# A minibinder on a strand of a Bacteroides anti-sigma factor

The surface covered by the binder was a strand near the amino terminus of a Bacteroides anti-sigma factor, together with the loops beside it. All structures and changes in binding described here came from computation, not experiment.

Target sequence: MKNEKKEERFHVISVPRGGEYCLKLSDGTIVYLNAESKLSYPVTFSETERKVHLVGEAFFDVQKDTTKPFIVDMDSLQIRVLGTEFGVRAYTDEECVKTTLKQGSVKVETNSNNLILSPGTQAIFKKSDHSLERQEVNINLFIGWKDGRLIFKHCPLEEVLRDLGRWYNFNVTFEREELRSLPFSLNIEKHEDFSEVLDLLEETECVTFEITDNTVIVK

Starting binder, 68 residues: MRLKIEIFFPEKDVSLEEAAKEAVEVISDVEPGEEVDFKLIINGKSYSFTNLEVNGDVDAIKEFLEKQ

Modelled complex:
């Protein structure tokens, strides 16, 4: 009798720019996917673990099960939990992978290091040197998007517009390099119209925006 | 731009009927009115459709896949 390993069926969900999606996994775990994110998961979890693969940004409300750990795999690191609420930001074009813990306990593992998080803390993994650090954060800056709110505090304009570009589906071009580093603070809801958000930024009188097709030109 | 759902069938002998049944289950979980691009990967071949082109009926999806 052959002892062959049967591969399992799996799904891949890809959320476009400007989109979002919420799904319930076979164990009852709820996953919120942000714009430009991809989640791969098996139709049925194995008997020993609940493993998914993420690119982009997600929030996990993991069903408690102390007998089967839930693992978020992002290639260079893994997040391991038993029943936890946490956010992950792991875009391929970003230097850092960030894990923000709302409730429960999280273990963040790399090939060489690990950290345990408590509520209100964030792990930061840097791809360039594989360093892993922990810090206390205002978690709403990192998980508020799940509830339809984007919050920026003293952020470079380039970073603000990168996130807004994902959220509203636009590209950005800067006419002058010094505009990229201008600091902005912004607190918006997803339902706010894109043009109104740009108007808010222009009220600072530091920049103006020109919209051509799907591109925002910063002047 | 639309949500994209890919369904991978790594088994060697999956029929289009089995694949259509899986697709119907996934479509039933999609919010009403949401436009979704589906791709089924069966034995290394891919089959594409949208939930607007095919209602959540196994026979309808199977027939649509057979014509690709």
């Amino acid at each position: 009798m052959k002892n062959e390993k049967k591969e399992e069926r799996f799904h891949v969900i890809s959320v476009p720019r400007g989109g979002e999606y919420c799904l319930k996994l076979s164990d009852g775990t709820i996953v919120y996917l942000n714009a430009e994110s991809k989640l791969s998961y098996p139709v049925t979890f194995s008997e020993t673990e609940r493993k998914v693969h993420l690119v982009g940004e997600a929030f996990f409300d993991v069903q408690k099960d102390t007998t089967k750990p839930f693992i978020v795999d992002m290639d260079s690191l893994q997040i391991r939990v038993l029943g936890t609420e946490f956010g992950v930001r792991a875009y391929t074009d970003e230097e850092c992978v960030k894990t923000t813990l709302k409730q429960g306990s999280v273990k963040v593992e790399t090939n060489s290091n690990n950290l345990i998080l408590s509520p209100g803390t964030q792990a930061i993994f840097k791809k360039s040197d594989h360093s892993l650090e922990r810090q206390e954060v205002n978690i709403n800056l990192f998980i508020g998007w799940k509830d339809g709110r984007l919050i920026f505090k003293h952020c470079p304009l380039e970073e603000v517009l990168r996130d807004l570009g994902r959220w509203y589906n636009f590209n950005v071009t800067f006419e002058r390099e010094e505009l990229r580093s201008l600091p902005f603070s912004l607190n918006i809801e997803k339902h706010e119209d894109f043009s109104e958000v740009l108007d808010l930024l222009e009220e600072t009188e530091c920049v103006t925006f020109e919209i051509t097709d799907n591109t925002v030109i910063v002047k | 731009m639309r949500l994209k759902i890919e369904i991978f069938f790594p088994e060697k002998d999956v029929s289009l009927e089995e694949a259509a049944k899986e697709a119907v289950e996934v479509i039933s979980d999609v919010e009403p009115g949401e436009e979704v691009d589906f791709k089924l990967i069966i034995n290394g071949k891919s089959y594409s459709f949208t939930n607007l082109e095919v209602n959540g009926d196994v026979d309808a999806i199977k027939e649509f896949l057979e014509k690709q």

The target strand ran from Phe10 to Val15, with Arg9 just before it and Tyr21 nearby. The binder's first strand paired with it through backbone hydrogen bonds from Lys4, Glu6 and Phe8 to target Ser14, Val12 and Phe10, respectively. Binder Glu11, Glu18 and Glu22 formed salt bridges with target Arg9. Each round altered the best design so far, called the reference, and was compared with it. Substitutions always refer to the binder.

Round 1. With p.Phe8Ile + p.Glu22Ile, predicted affinity decreased sharply, and the reference stayed. Binder Phe8 had rested against target Phe10 and Val12, while Glu22, in the first helix, had paired with target Arg9 and hydrogen-bonded to His11. The variant could not be placed reliably on the target. Losing either the ring or the charge might have been responsible.

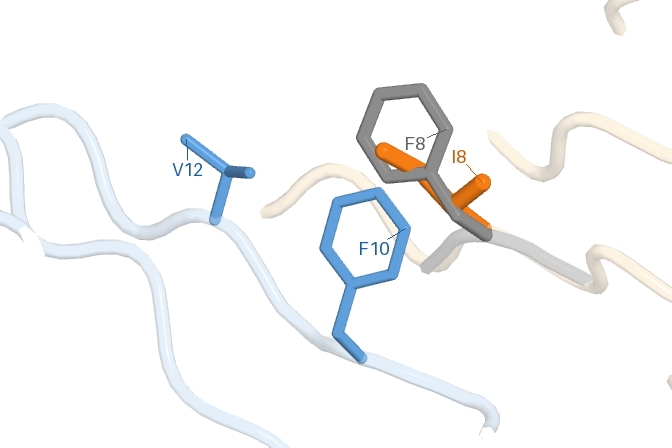
The p.Phe8Ile variant laid onto the reference pose by target Phe10 and Val12, with the old side chain gray, the new one orange and target residues blue. Dashes in these pictures mark polar contacts in a single prediction; some don't hold up in repeat predictions, and the text doesn't count them.

Round 2. The pair p.Arg2Tyr + p.Leu3Asn left the modelled interaction essentially unchanged and was not kept. In the binder's opening loop, position 2 only grazed the target with either side chain. Leu3 had lain against target Val15 and Tyr21; Asn3 retained Tyr21 and hydrogen-bonded to the backbone of target Glu20. The polar contact may have offset the lost hydrophobic one.

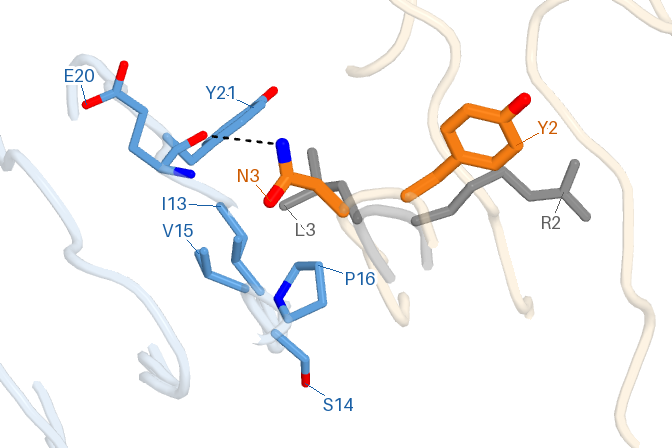
Substitutions p.Arg2Tyr + p.Leu3Asn with target Ile13, Ser14, Val15, Pro16, Glu20 and Tyr21.

Round 3. On its own, p.Phe8Glu came out far behind in the prediction and was discarded. No dependable binding arrangement emerged. The substitution replaced the ring that had covered target Phe10 and Val12 with a carboxylate, which is costly to remove from water and probably suited that nonpolar patch poorly.

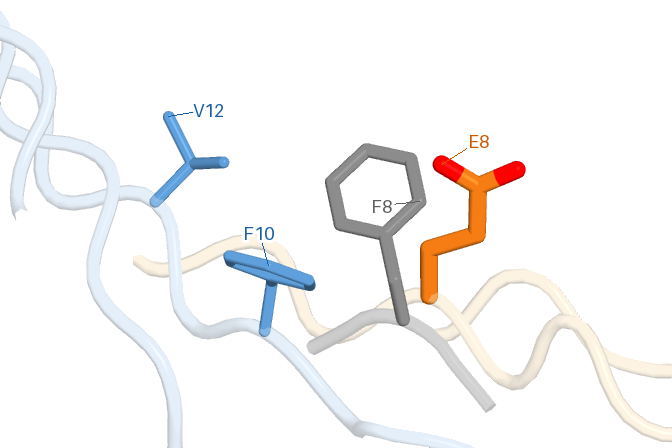
Substitution p.Phe8Glu beside target Phe10 and Val12.

Round 4. Predicted affinity increased with p.Lys4Leu + p.Phe8Tyr, which became the reference. Both strand positions retained their backbone hydrogen bonds, Tyr8 covered target Phe10 and Val12 as phenylalanine had, and binder Glu6 now also leaned on Val12. Tyrosine evidently preserved the aromatic fit, but the gain could not be assigned to either substitution.

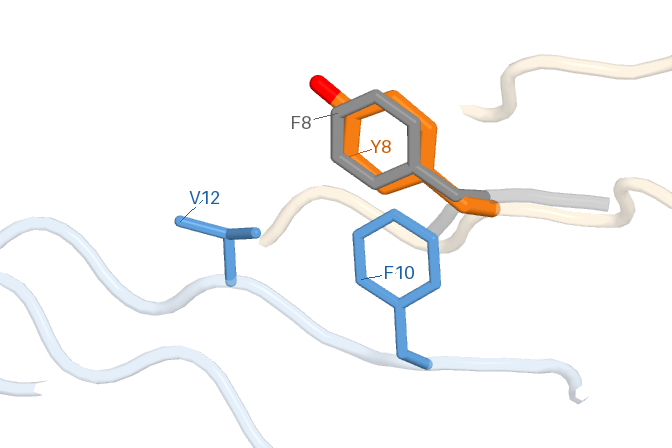
Substitution p.Phe8Tyr beside target Phe10 and Val12.

Round 5. Substitution p.Ile7Thr made little difference to predicted affinity, so Ile7 remained. Like isoleucine, threonine sat against target His11, and it added a hydrogen bond to that residue. However, binder Glu22 lost its own hydrogen bond to His11, and Glu6 lost its packing against target Val12. The gains and losses may have cancelled.

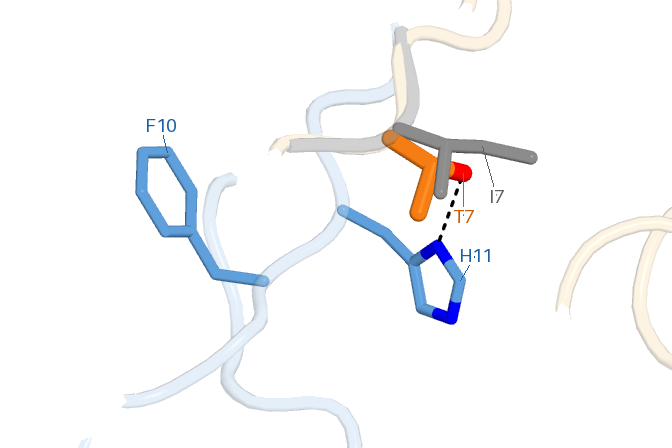
Substitution p.Ile7Thr near target Phe10 and His11.

Round 6. The modelled interaction became much weaker with p.Leu3Ile + p.Tyr8Ser, and both were dropped. Binder Ile3 still met target Val15 and Tyr21. Ser8 retained the backbone hydrogen bond to target Phe10 but no longer covered the side chains of Phe10 and Val12. The missing ring was the likelier cause, suggesting that strand pairing alone was insufficient here.

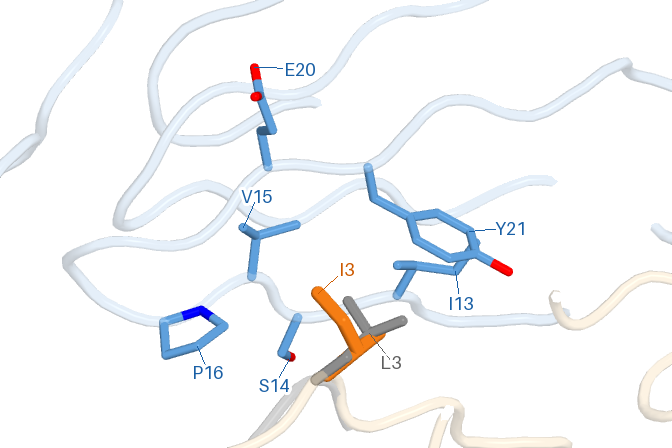
Substitution p.Leu3Ile with target Ile13, Ser14, Val15, Pro16, Glu20 and Tyr21.

Round 7. Combining p.Phe9Tyr + p.Val14Thr brought a large decrease in predicted affinity, leaving the reference in place. Binder Tyr9 lay along target Arg9 as Phe9 had, and loop position 14 made no lasting target contact in either form. Binder Glu11, however, lost both its packing and its salt bridge with Arg9. Either substitution could have disturbed the loop carrying Glu11.

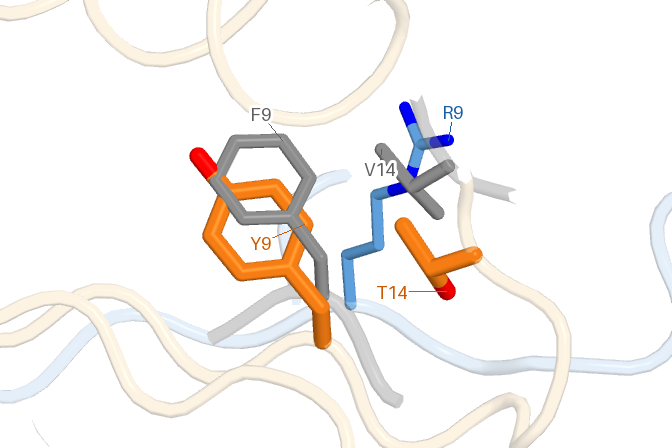
Substitutions p.Phe9Tyr + p.Val14Thr with target Arg9.

Round 8. The single substitution p.Phe9Gln fell far behind in the prediction and was set aside. Binder Phe9 had flanked target Arg9; with glutamine, the position of the whole binder became uncertain. An aromatic face can support both the aliphatic stem and the flat charged head of arginine, and a flexible amide was probably a poor replacement.

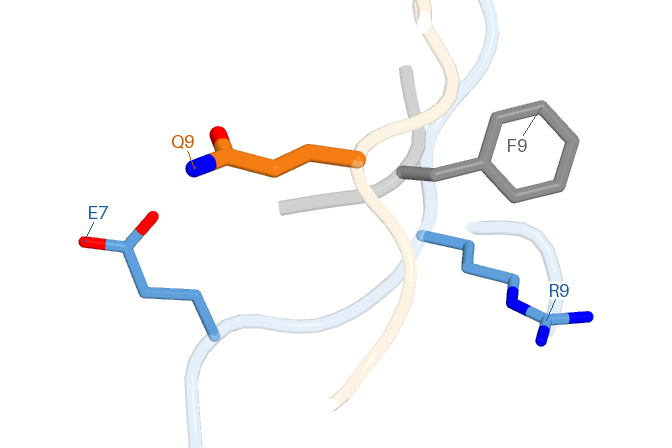
The p.Phe9Gln variant laid onto the reference pose near target Glu7 and Arg9.

Round 9. For p.Ile5Ala + p.Glu22Asp, the modelled interaction was far weaker, and neither was retained. The prediction offered no trustworthy complex. Alanine removed most of the side chain that had met target Ile13, while aspartate kept the charge but shortened the reach toward target Arg9 and His11. Either could have accounted for the decline.

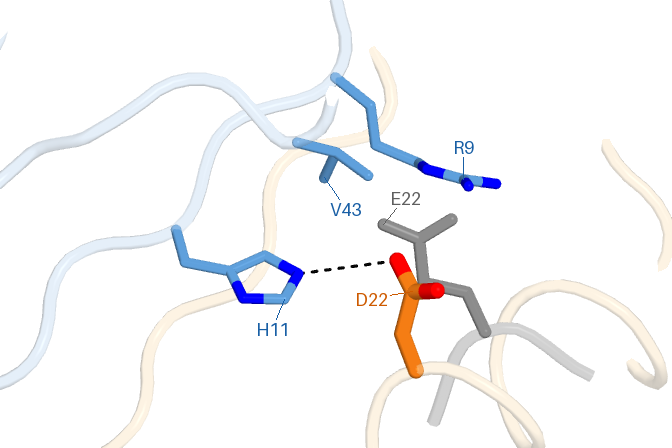
Substitution p.Glu22Asp near target Arg9, His11 and Val43.

Round 10. Predicted affinity decreased steeply with p.Tyr8Glu + p.Pro10Phe, so the reference stood. Binder Pro10 had nestled against the target loop of Glu7, Glu8 and Arg9, but the variant had no well-defined placement. Glutamate at position 8 had already been damaging alone, so this round said little about the proline.

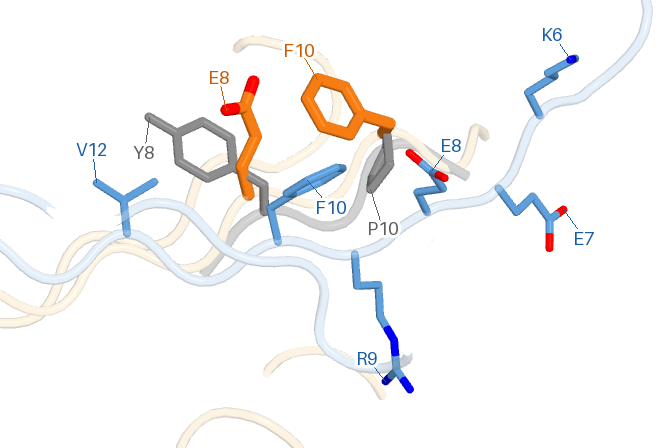
Substitutions p.Tyr8Glu + p.Pro10Phe with target Lys6, Glu7, Glu8, Arg9, Phe10 and Val12.

Round 11. The variant p.Tyr8Phe + p.Glu22Leu trailed the reference by a wide margin in the prediction and was not adopted. Phe8 made the same contacts as Tyr8, although binder Glu6 lost its packing against target Val12. Leu22 rested on target His11 and Val43, giving up the salt bridge to Arg9 and the hydrogen bond to His11. Since Phe8 had served in the starting design, those polar losses seemed the main cause, though the reversion may have contributed.

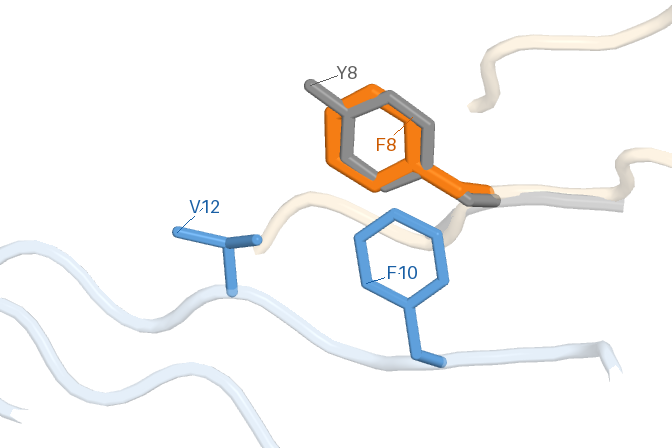
Substitution p.Tyr8Phe beside target Phe10 and Val12.

Round 12. With p.Ile7Leu, the modelled interaction grew stronger, and this design became the reference. Both isomers lay against target His11, so the contacts did not explain the gain. Leucine branches farther from the backbone than isoleucine or threonine and may have fitted the histidine ring more closely.

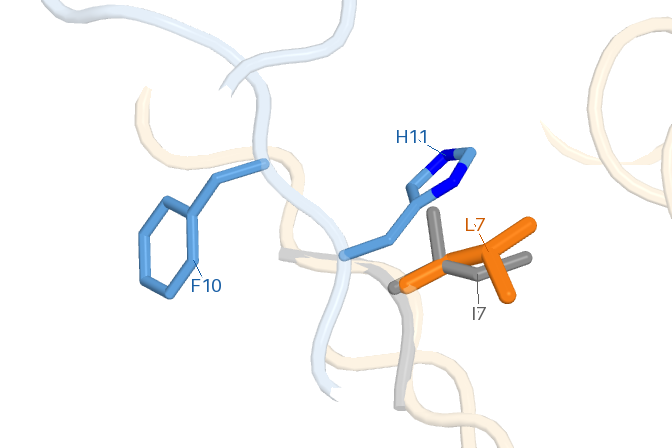
Substitution p.Ile7Leu near target Phe10 and His11.

Round 13. Predicted affinity held about level with p.Asp29Glu, which was not carried forward. This position in the binder's first helix only brushed target Tyr21 with either acid. Lengthening a peripheral side chain while keeping its charge apparently changed little.

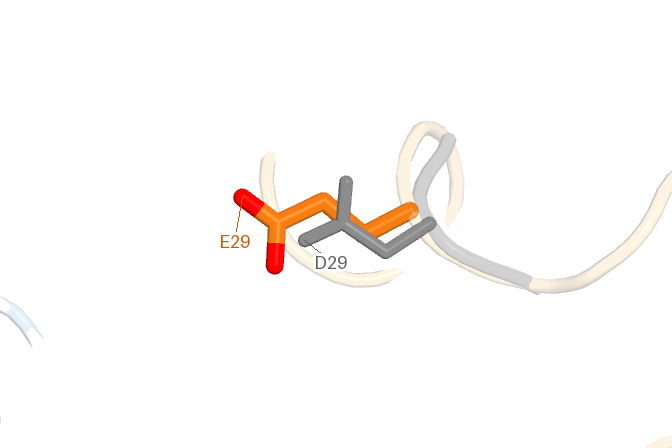
Substitution p.Asp29Glu, with no target residue close enough to be drawn.

Round 14. The pair p.Glu31Pro + p.Glu34Met came out ahead in the prediction and became the reference. Neither loop glutamate had held a persistent contact with the target. Met34 now settled against target Tyr21, Pro31 skimmed the same residue, and binder Leu3 gained contact with target Ile13. Nonpolar cover for the tyrosine ring plausibly helped, and proline may have stiffened the loop, but the two effects were not separated.

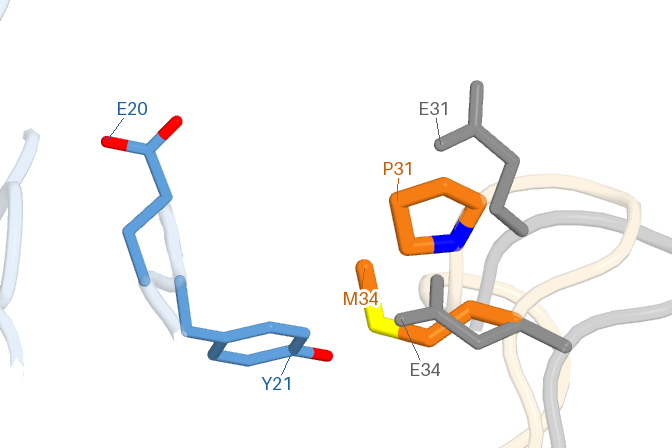
Substitutions p.Glu31Pro + p.Glu34Met near target Glu20 and Tyr21.

Round 15. Predicted affinity decreased with p.Leu40Phe + p.Glu53Gln, and the reference was retained. Position 40, in the binder's second strand, and position 53, in a loop, had no stable target contact before or after. The interface offered no explanation, though an effect on the binder's own fold was possible.

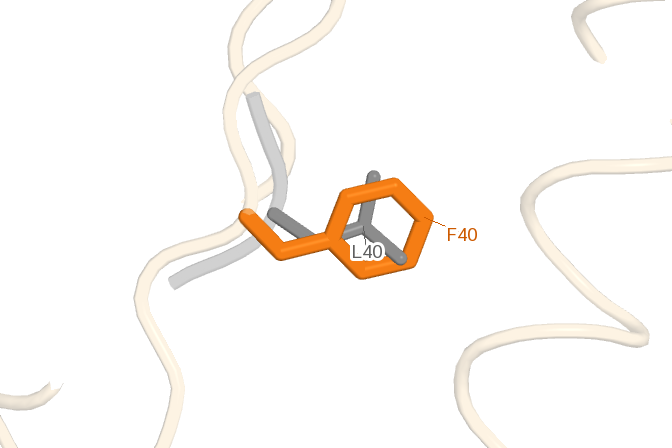
Substitution p.Leu40Phe, with no target residue close enough to be drawn.

Round 16. Under p.Arg2Lys, the modelled interaction stayed about as strong, and Arg2 was kept. Both basic side chains made only glancing contact with target Ser14 and Pro16. Binder Glu22 gained packing against target His11 while Leu3 lost it against target Ile13, with no evident net effect.

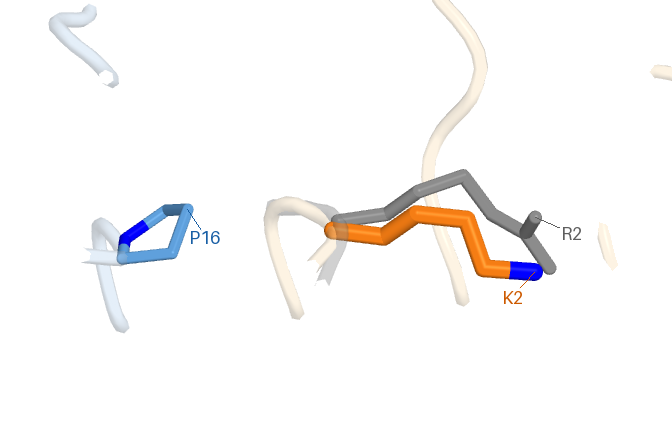
Substitution p.Arg2Lys near target Pro16.

The best design overall was the reference from round 14, carrying p.Lys4Leu + p.Ile7Leu + p.Phe8Tyr + p.Glu31Pro + p.Glu34Met. It came out far ahead of the starting binder in the prediction, with a confidently modelled interface.

Final binder: MRLLIELYFPEKDVSLEEAAKEAVEVISDVPPGMEVDFKLIINGKSYSFTNLEVNGDVDAIKEFLEKQ

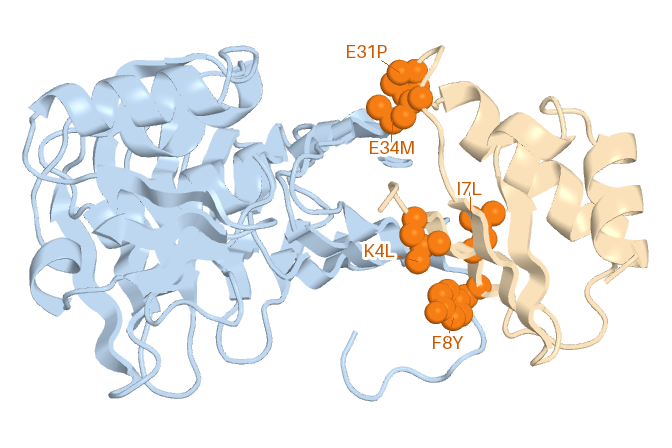
The final complex, with the target pale blue, the binder pale orange and side chains that differ from the start as orange spheres.

For this target, the predictions favored a strand paired through the backbone at binder positions 4, 6 and 8, with close side-chain cover along it. Position 8 called for an aromatic ring over target Phe10 and Val12. Position 9 did best with phenylalanine beside target Arg9, and position 7 with leucine against target His11. The best design also held glutamates 11, 18 and 22 around Arg9, with Pro10 against the adjoining target loop. At the other end, nonpolar Leu3, Ile5 and Met34 covered the patch formed by target Ile13, Val15 and Tyr21. Binder positions 2, 3 and 29 tolerated some variation.

The clearest choices to avoid were glutamate at position 8 and glutamine at position 9, each of which alone greatly decreased predicted affinity. Serine or isoleucine at 8, tyrosine at 9, alanine at 5 and every replacement of Glu22 also accompanied large predicted losses, although always alongside a second substitution.